Reshaping a nanobody against AF_1994

The surface our nanobody covers is a patchwork of helices, loops and strands, where aromatic side chains lie among acidic ones. It belongs to AF_1994, an uncharacterized protein from Archaeoglobus fulgidus.

Here is the target: SVTVGHTTVYYTNVPDAKAEVLAGYLQEEFGFTSDTDILLSMSGNEYEVRIPSSYSSPSEVEESFKVYFALLASRVSEEVFFGSPVKLVLVTHQNDELFAVKNQYSFEKAGRVFVYFKGVDREQAFNLANYLESLVGENYDWDVIFEQSEGVYHVVPFVGINDASELTPEMENSYQSMATELEDVLGGDVVVHLVNFEGYEVAAFEG

And here is the starting nanobody: QVQLVESGGGLVQPGGSLRLSCAASGRTFSYYAMNWVRQPPGKGLEWVSGISSSGGSTTYADSVEGRFTIIRDNDKKMVYLQMTSLKTEDTAVYYCAKGYGRSSFDYEGQGTQVTVSS

Predicted complex (target, then binder):
């Protein structure tokens, strides 16, 4: 096993160095203050990471946490395992499976703006991240999904409102301006989809 | 890297009011339900109130329902507990906690002391 802070990774068929990077990454990500045991294994070309939680059954796992966990899978794949397939498994303290996800996106960032992308060039994802950071600053945490479908770029920022009734005219103007500006940044047609932290769309703005 | 820092506690007379604050850091705040838990003198932790990640659903322990209100602000990464009609049995150290459910908590702060006495 290997320990960083309160995170101990027990591993099989994985090099010591990768287990240590994972331990550091998860310690920083979760900020564990109690000793936490992570199980890491590799089968075929897929890494499996089992992360314990205090949930006691699958029905207790919030939709917003599932969204977060899915995004984390993509970051772990990219930043710890260099893009290798990753399965993250949320477990009880008795190692019973509650929820599992596999990485679905590649990952780029600028400051604390995190862009999870599929079907677009990494350079475009980097350009999007830099543009968004220029709007919000280097210390703003922002998760954004970025995809292309049928010739249209879909930019999907997570936002702190629950439904459309919470949109203000100021927010509408800001996101409409963003959609328009992103067409120049990305070089094509853009739709900006605001989603809440459960992953449901609350508004869309065509550039 | 979620850190939770509680504040706003103090000494108050029965029937009084206080507003507790919890400042969070880190990108994961908006993805978690948040809770207030308390530890009365010489006793274990007890759950007080919870709020969903979006803020659309709130829950309360029977002993505080109607007197306490939980609020969150995801943009500012804050959770509040507005307490009114305080009773001596509300005396405790109050913690905010990431919740995986009402019976499961992950708290990290030092808490904030609330003392209700005449």
């Amino acid at each position: 096993s290997v320990t960083v802070g309160h995170t101990t990774v027990y591993y099989t068929n994985v090099p010591d160095a990768k287990a240590e990077v994972l331990a550091g990454y998860l310690q920083e990500e979760f900020g564990f203050t109690s000793d936490t045991d992570i199980l890491l294994s590799m089968s075929g070309n897929e890494y499996e990471v089992r992360i314990p939680s205090s949930y006691s059954s699958p029905s207790e796992v919030e939709e917003s946490f599932k969204v977060y966990f899915a995004l984390l899978a993509s970051r772990v794949s990219e930043e710890v395992f260099f893009g290798s397939p990753v399965k993250l498994v949320l477990v009880t303290h008795q190692n019973d499976e509650l929820f599992a996800v596999k990485n679905q996106y590649s990952f780029e960032k600028a400051g604390r703006v995190f862009v999870y992308f599929k079907g677009v060039d990494r350079e475009q994802a980097f350009n999007l991240a830099n543009y968004l950071e220029s709007l919000v600053g280097e210390n703003y945490d922002w998760d954004v999904i970025f995809e292309q479908s049928e010739g249209v770029y879909h930019v999907v920022p997570f936002v702190g409102i629950n439904d459309a009734s919470e949109l203000t005219p100021e927010m509408e103007n800001s996101y409409q301006s963003m959609a328009t500006e992103l067409e120049d940044v990305l070089g094509g047609d853009v739709v900006v989809h605001l989603v809440n932290f459960e992953g449901y769309e609350v508004a869309a703005f065509e550039g | 890297q979620v850190q939770l820092v509680e504040s706003g506690g103090g000494l108050v007379q029965p029937g009084g009011s206080l507003r507790l604050s919890c400042a969070a850091s880190g990108r994961t705040f908006s993805y978690y339900a948040m809770n207030w838990v308390r530890q009365p003198p010489g006793k274990g932790l007890e759950w007080v109130s919870g709020i969903s990640s979006s803020g659309g659903s709130t829950t309360y322990a029977d002993s505080v329902e109607g007197r306490f209100t939980i609020i969150r602000d995801n943009d500012k990464k804050m959770v509040y507990l507005q307490m009114t009609s305080l009773k001596t049995e509300d005396t405790a150290v109050y913690y905010c906690a990431k919740g995986y459910g009402r019976s499961s908590f992950d708290y990290e702060g030092q808490g904030t002391q609330v003392t209700v006495s005449s």

Numbering runs sequentially along each chain, without an antibody scheme. Every structure, and every gain, loss or tie, is computed rather than measured. Each variant builds on the best design so far, which we'll call the baseline.

Let's talk about T28Q, A33H and Y100W, in the binder's first and third binding loops. Together they help predicted binding slightly. Q28 still rests on target Y68, and its longer, polar side chain adds a hydrogen bond to the backbone of target E29. H33 packs against target E62, replacing a backbone hydrogen bond, while W100 only grazes the surface where tyrosine sat against target S54 and Y55. We can't divide the credit, and all three enter the baseline.

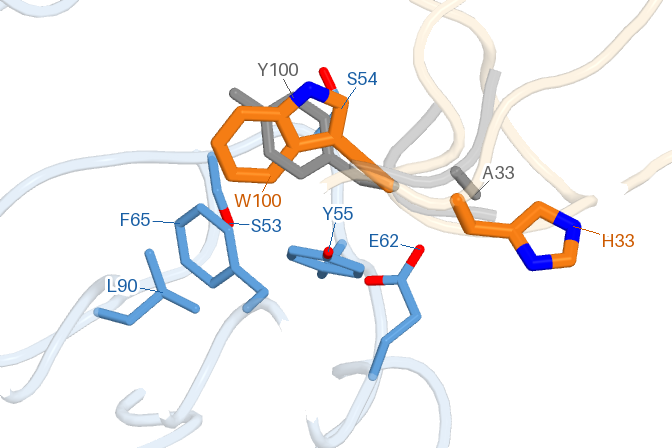
Y100W and A33H near target Y55, E62 and F65, with old side chains gray, new ones orange and target residues blue. Throughout, dashed lines are the polar contacts of just the one model drawn; a bond that most other predictions lack is treated as absent in the text.

Next the binder is changed by Y32W, K98R and G99T. What follows for modelled binding is no net effect. At the base of the third loop, R98 reaches the backbone of target F30, but W32 sits more loosely on target F65 than tyrosine did. Perhaps these cancel; the baseline stays.

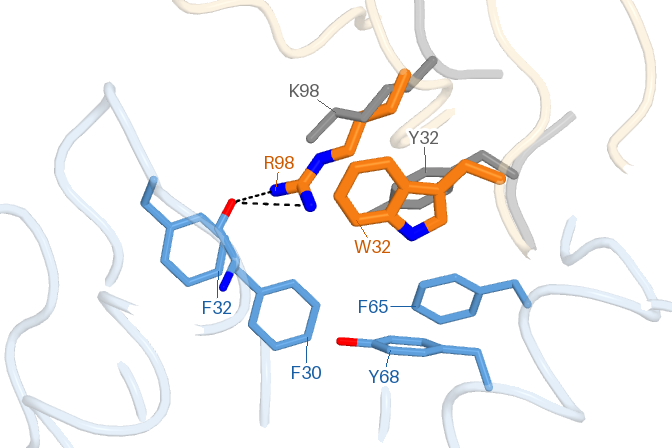
Y32W and K98R beside target F30, F32, F65 and Y68.

With R102S, S103K and S104T in the third loop, the binder is predicted to match the baseline. Positions 102 and 103 have no lasting partner before or after, and 104 trades a hydrogen bond to target S54 for packing against it. We keep none of them.

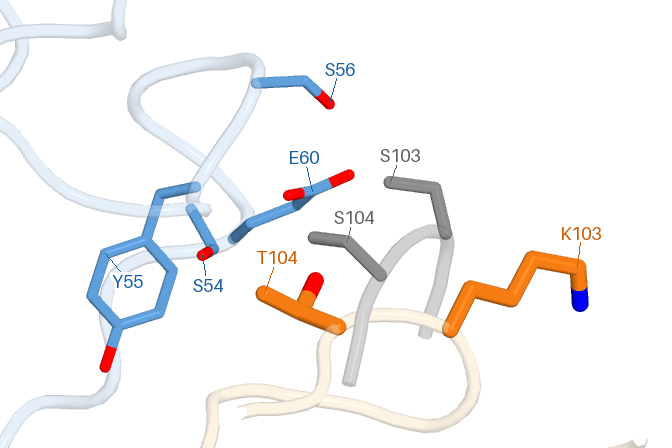
S104T and S103K near target S54, Y55, S56 and E60.

Here's the takeaway for R27E, in the first loop: predicted binding deteriorates sharply. The arginine forms salt bridges with target D141 and D143, lies against F114 and hydrogen-bonds to the backbone of R112. With glutamate, the binder can't be placed reliably. The likely reason is that a negative charge would face two aspartates, and R27 stays.

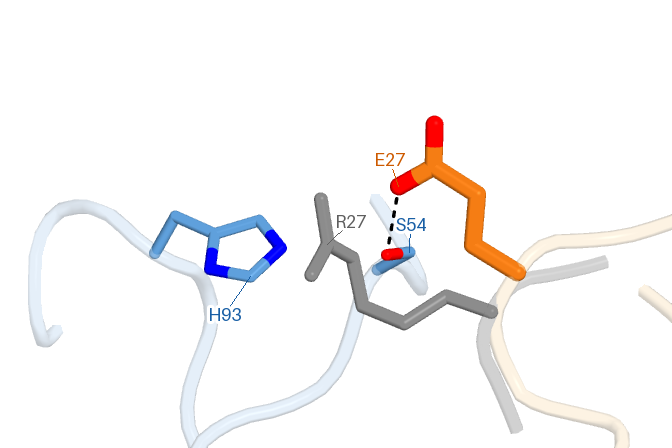
R27E, with the old binder laid onto the new pose and target S54 and H93 drawn.

Introduce K98R, G99H and S104T, and what you get is no shift in computed binding. R98 engages target F30, T104 settles against target S54, and H99 packs against target Y55 and hydrogen-bonds to E62, which glycine only brushed. Extra contacts evidently don't guarantee a gain, and the baseline stands.

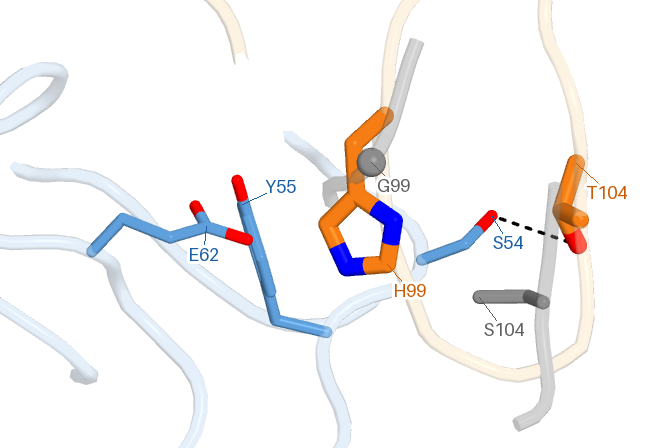
G99H and S104T with target S54, Y55 and E62.

Let's talk about K98R paired with R102S. This helps predicted binding, and both join the baseline. Neither position holds a consistent contact with the target before or after, so the contacts don't explain the gain. Notice that each change has already appeared in a neutral variant: its company seems to matter.

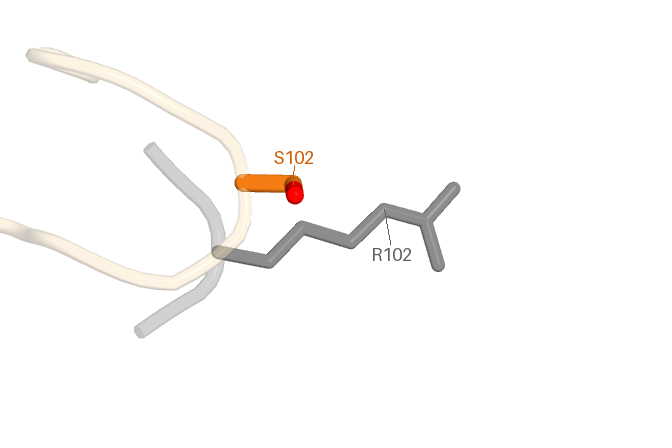
R102S, with no target residue close enough to draw.

Now the binder is changed by S30Y, S104T and D106Q, with no net effect expected on binding. In the first loop, Y30 keeps serine's contact with target F197 and adds packing and a hydrogen bond at target D141. T104 leans on target S54, which Q106 just skims. The added contact brings no clear benefit, so we move on without these changes.

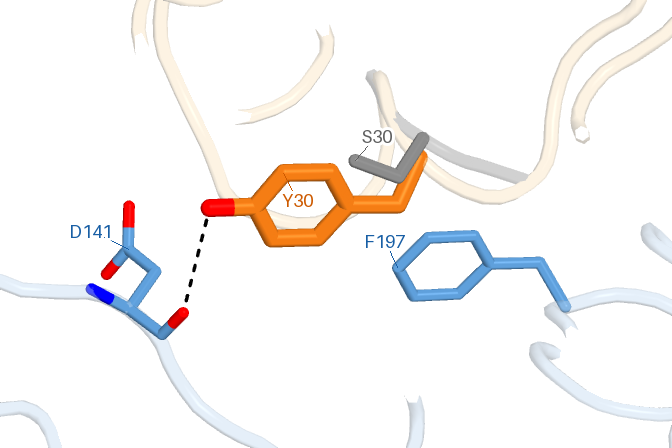
S30Y beside target D141 and F197.

With G99T alone in place, the modelled binder appears to match the baseline. Threonine, like glycine, only brushes target Y55 and E62, which suggests that it adds little there. Glycine remains.

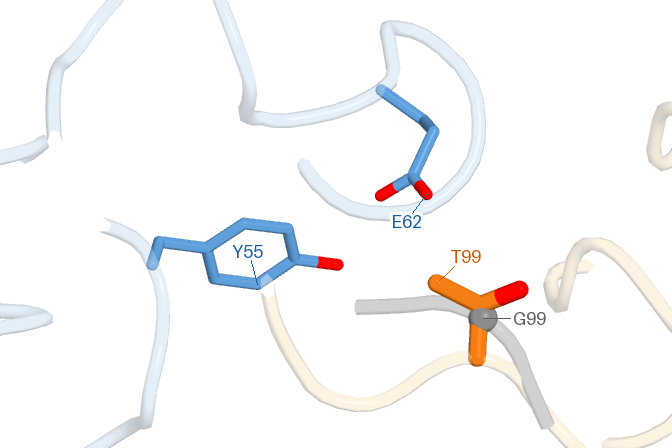
G99T near target Y55 and E62.

Here's the takeaway for S30Y, Y32W, G99Q and S104T: predicted binding improves, and all four are carried forward. Y30 again spans target D141 and F197, and T104 sits more snugly on target S54 than serine did. W32 loosens against target F65, while Q99 stays at the margin. Elsewhere, binder Q28 engages target E29 more fully, and binder R98 bonds to the backbone of target F30. Since S30Y and S104T were also in a neutral variant, the gain may depend on the combination.

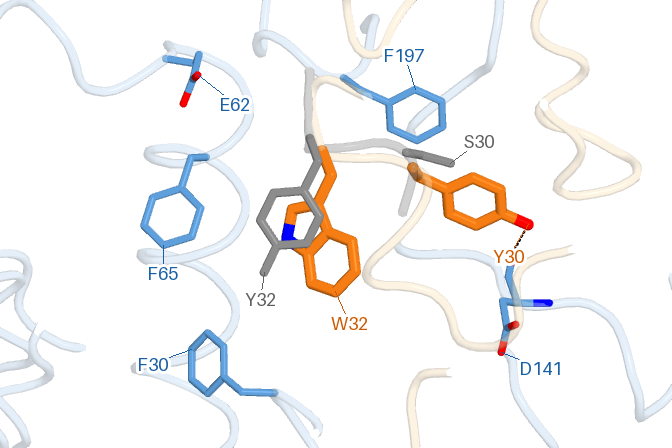
Y32W and S30Y among target F30, E62, F65, D141 and F197.

Introduce Y30S, Q99T and S103K, and what you get is a decline in predicted binding. Serine still touches target F197 but no longer reaches D141. T99 is marginal, and K103 finds no stable partner. Losing bulk at binder position 30 is a plausible cause in this setting, though it isn't tested alone. We keep the baseline.

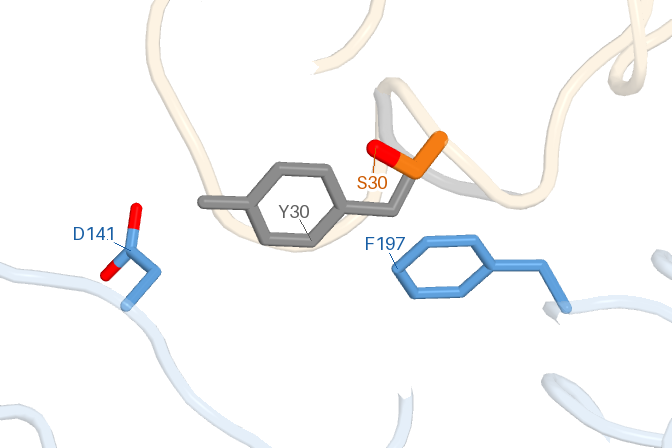
Y30S next to target D141 and F197.

Let's talk about D106Q by itself, late in the third loop. It leaves computed binding about where it was. Aspartate hardly meets target T33, whereas glutamine donates hydrogen bonds to the backbone of target F30 and G31 and lies against F32. Meanwhile, binder Y30 and K77 each give up some contact with target D141, possibly offsetting that. The baseline is unchanged.

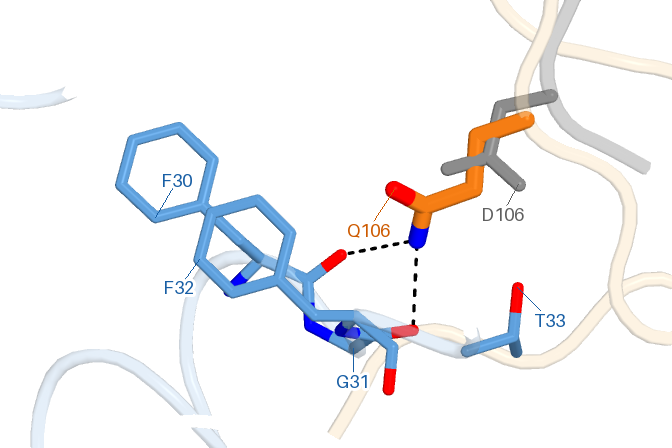
D106Q alongside target F30, G31, F32 and T33.

The binder is changed by G50Y, S103K and F105Y. What follows for predicted binding is severe impairment, so none is kept. These positions have no steady hold on the target in either form, yet binder S53 loses its hydrogen bond to target S64, and binder W100 loses contacts with target F32 and S54. One inference is that a ring replacing glycine at the foot of the second loop pushes neighbouring loops out of position.

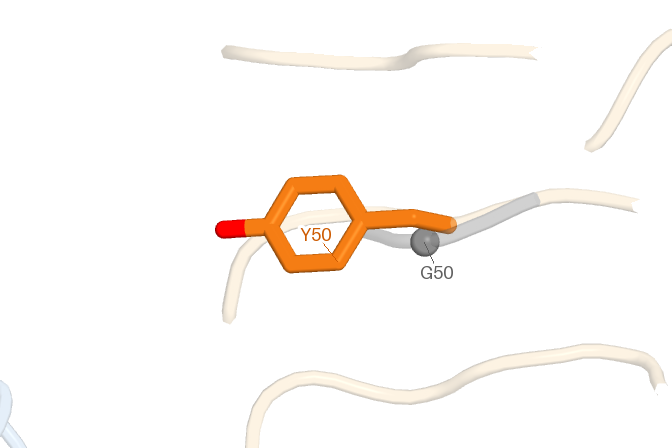
G50Y, with no target residue near enough to show.

With Q99T, F105Y and D106Q in place, the binder is predicted to outbind the baseline, and it takes over that role. Q106 again bonds to the backbone of target F30 and G31, and binder S102 gains a backbone-to-backbone hydrogen bond with target S54. Position 99 remains peripheral, and 105 still has no regular partner. D106Q alone was neutral, so its companions seem to matter, perhaps by adjusting the loop's shape.

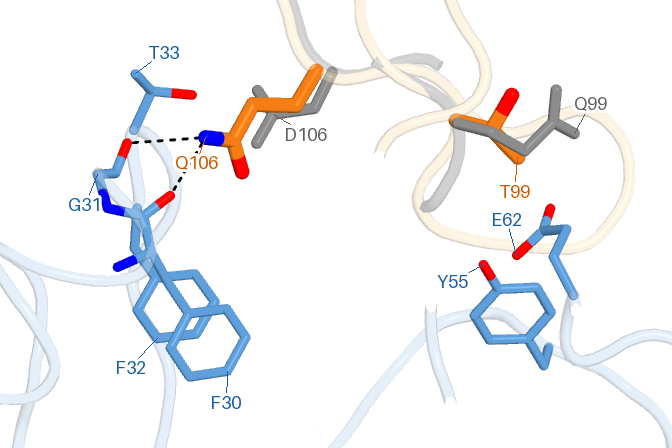
D106Q and Q99T with target F30, G31, Y55 and E62.

Here's the takeaway for Y30L: modelled binding holds steady. Leucine keeps the packing against target F197 and gives up tyrosine's contacts with target D141. That suggests a sizeable hydrophobic group can serve without the hydrogen bond. With no clear gain, Y30 stays.

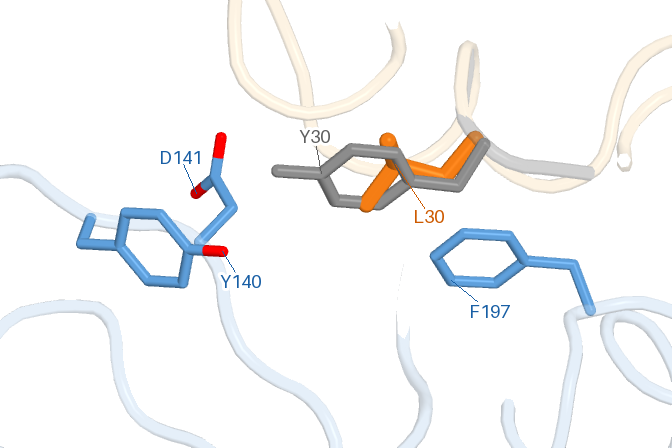
Y30L near target Y140, D141 and F197.

The best design therefore carries T28Q, S30Y, Y32W, A33H, K98R, G99T, Y100W, R102S, S104T, F105Y and D106Q. It is predicted to bind far better than the start, with a confidently modelled interface.

Here is its sequence: QVQLVESGGGLVQPGGSLRLSCAASGRQFYYWHMNWVRQPPGKGLEWVSGISSSGGSTTYADSVEGRFTIIRDNDKKMVYLQMTSLKTEDTAVYYCARTWGSSTYQYEGQGTQVTVSS

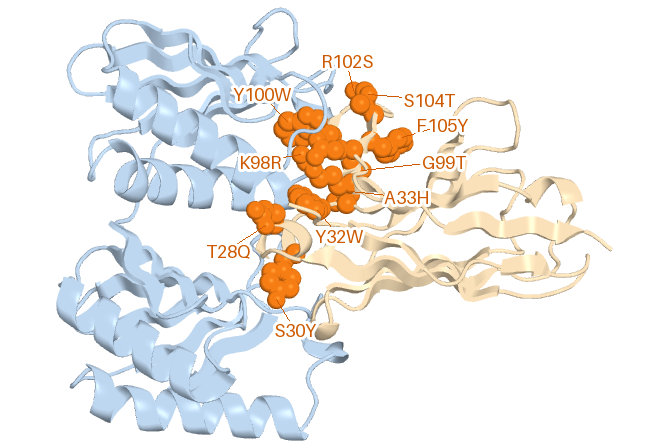
The final complex, with the target pale blue, the binder pale orange and side chains that differ from the start as orange spheres.

So what does this target want? The predictions favor arginine at binder position 27, facing target D141 and D143, supported by a salt bridge from binder K77 and a hydrogen bond from binder Y31. They favor tyrosine or leucine at position 30 against target F197, while the binder's aromatic Y31 and polar Q28 cover target Y68. In the second loop, the small hydroxyl-bearing S53 and S54 bond to target S64 and N162.

In the third loop, the favored combination sets W100 among target F30, F32 and F65, offers the donors R98 and Q106 to the target backbone around F30, and puts small, polar S102 and T104 by target S54. These gains came in groups, so treat them as a set. The predictions argue against an acidic residue at binder position 27 and, less certainly, against bulk at 50 or a return to serine at 30.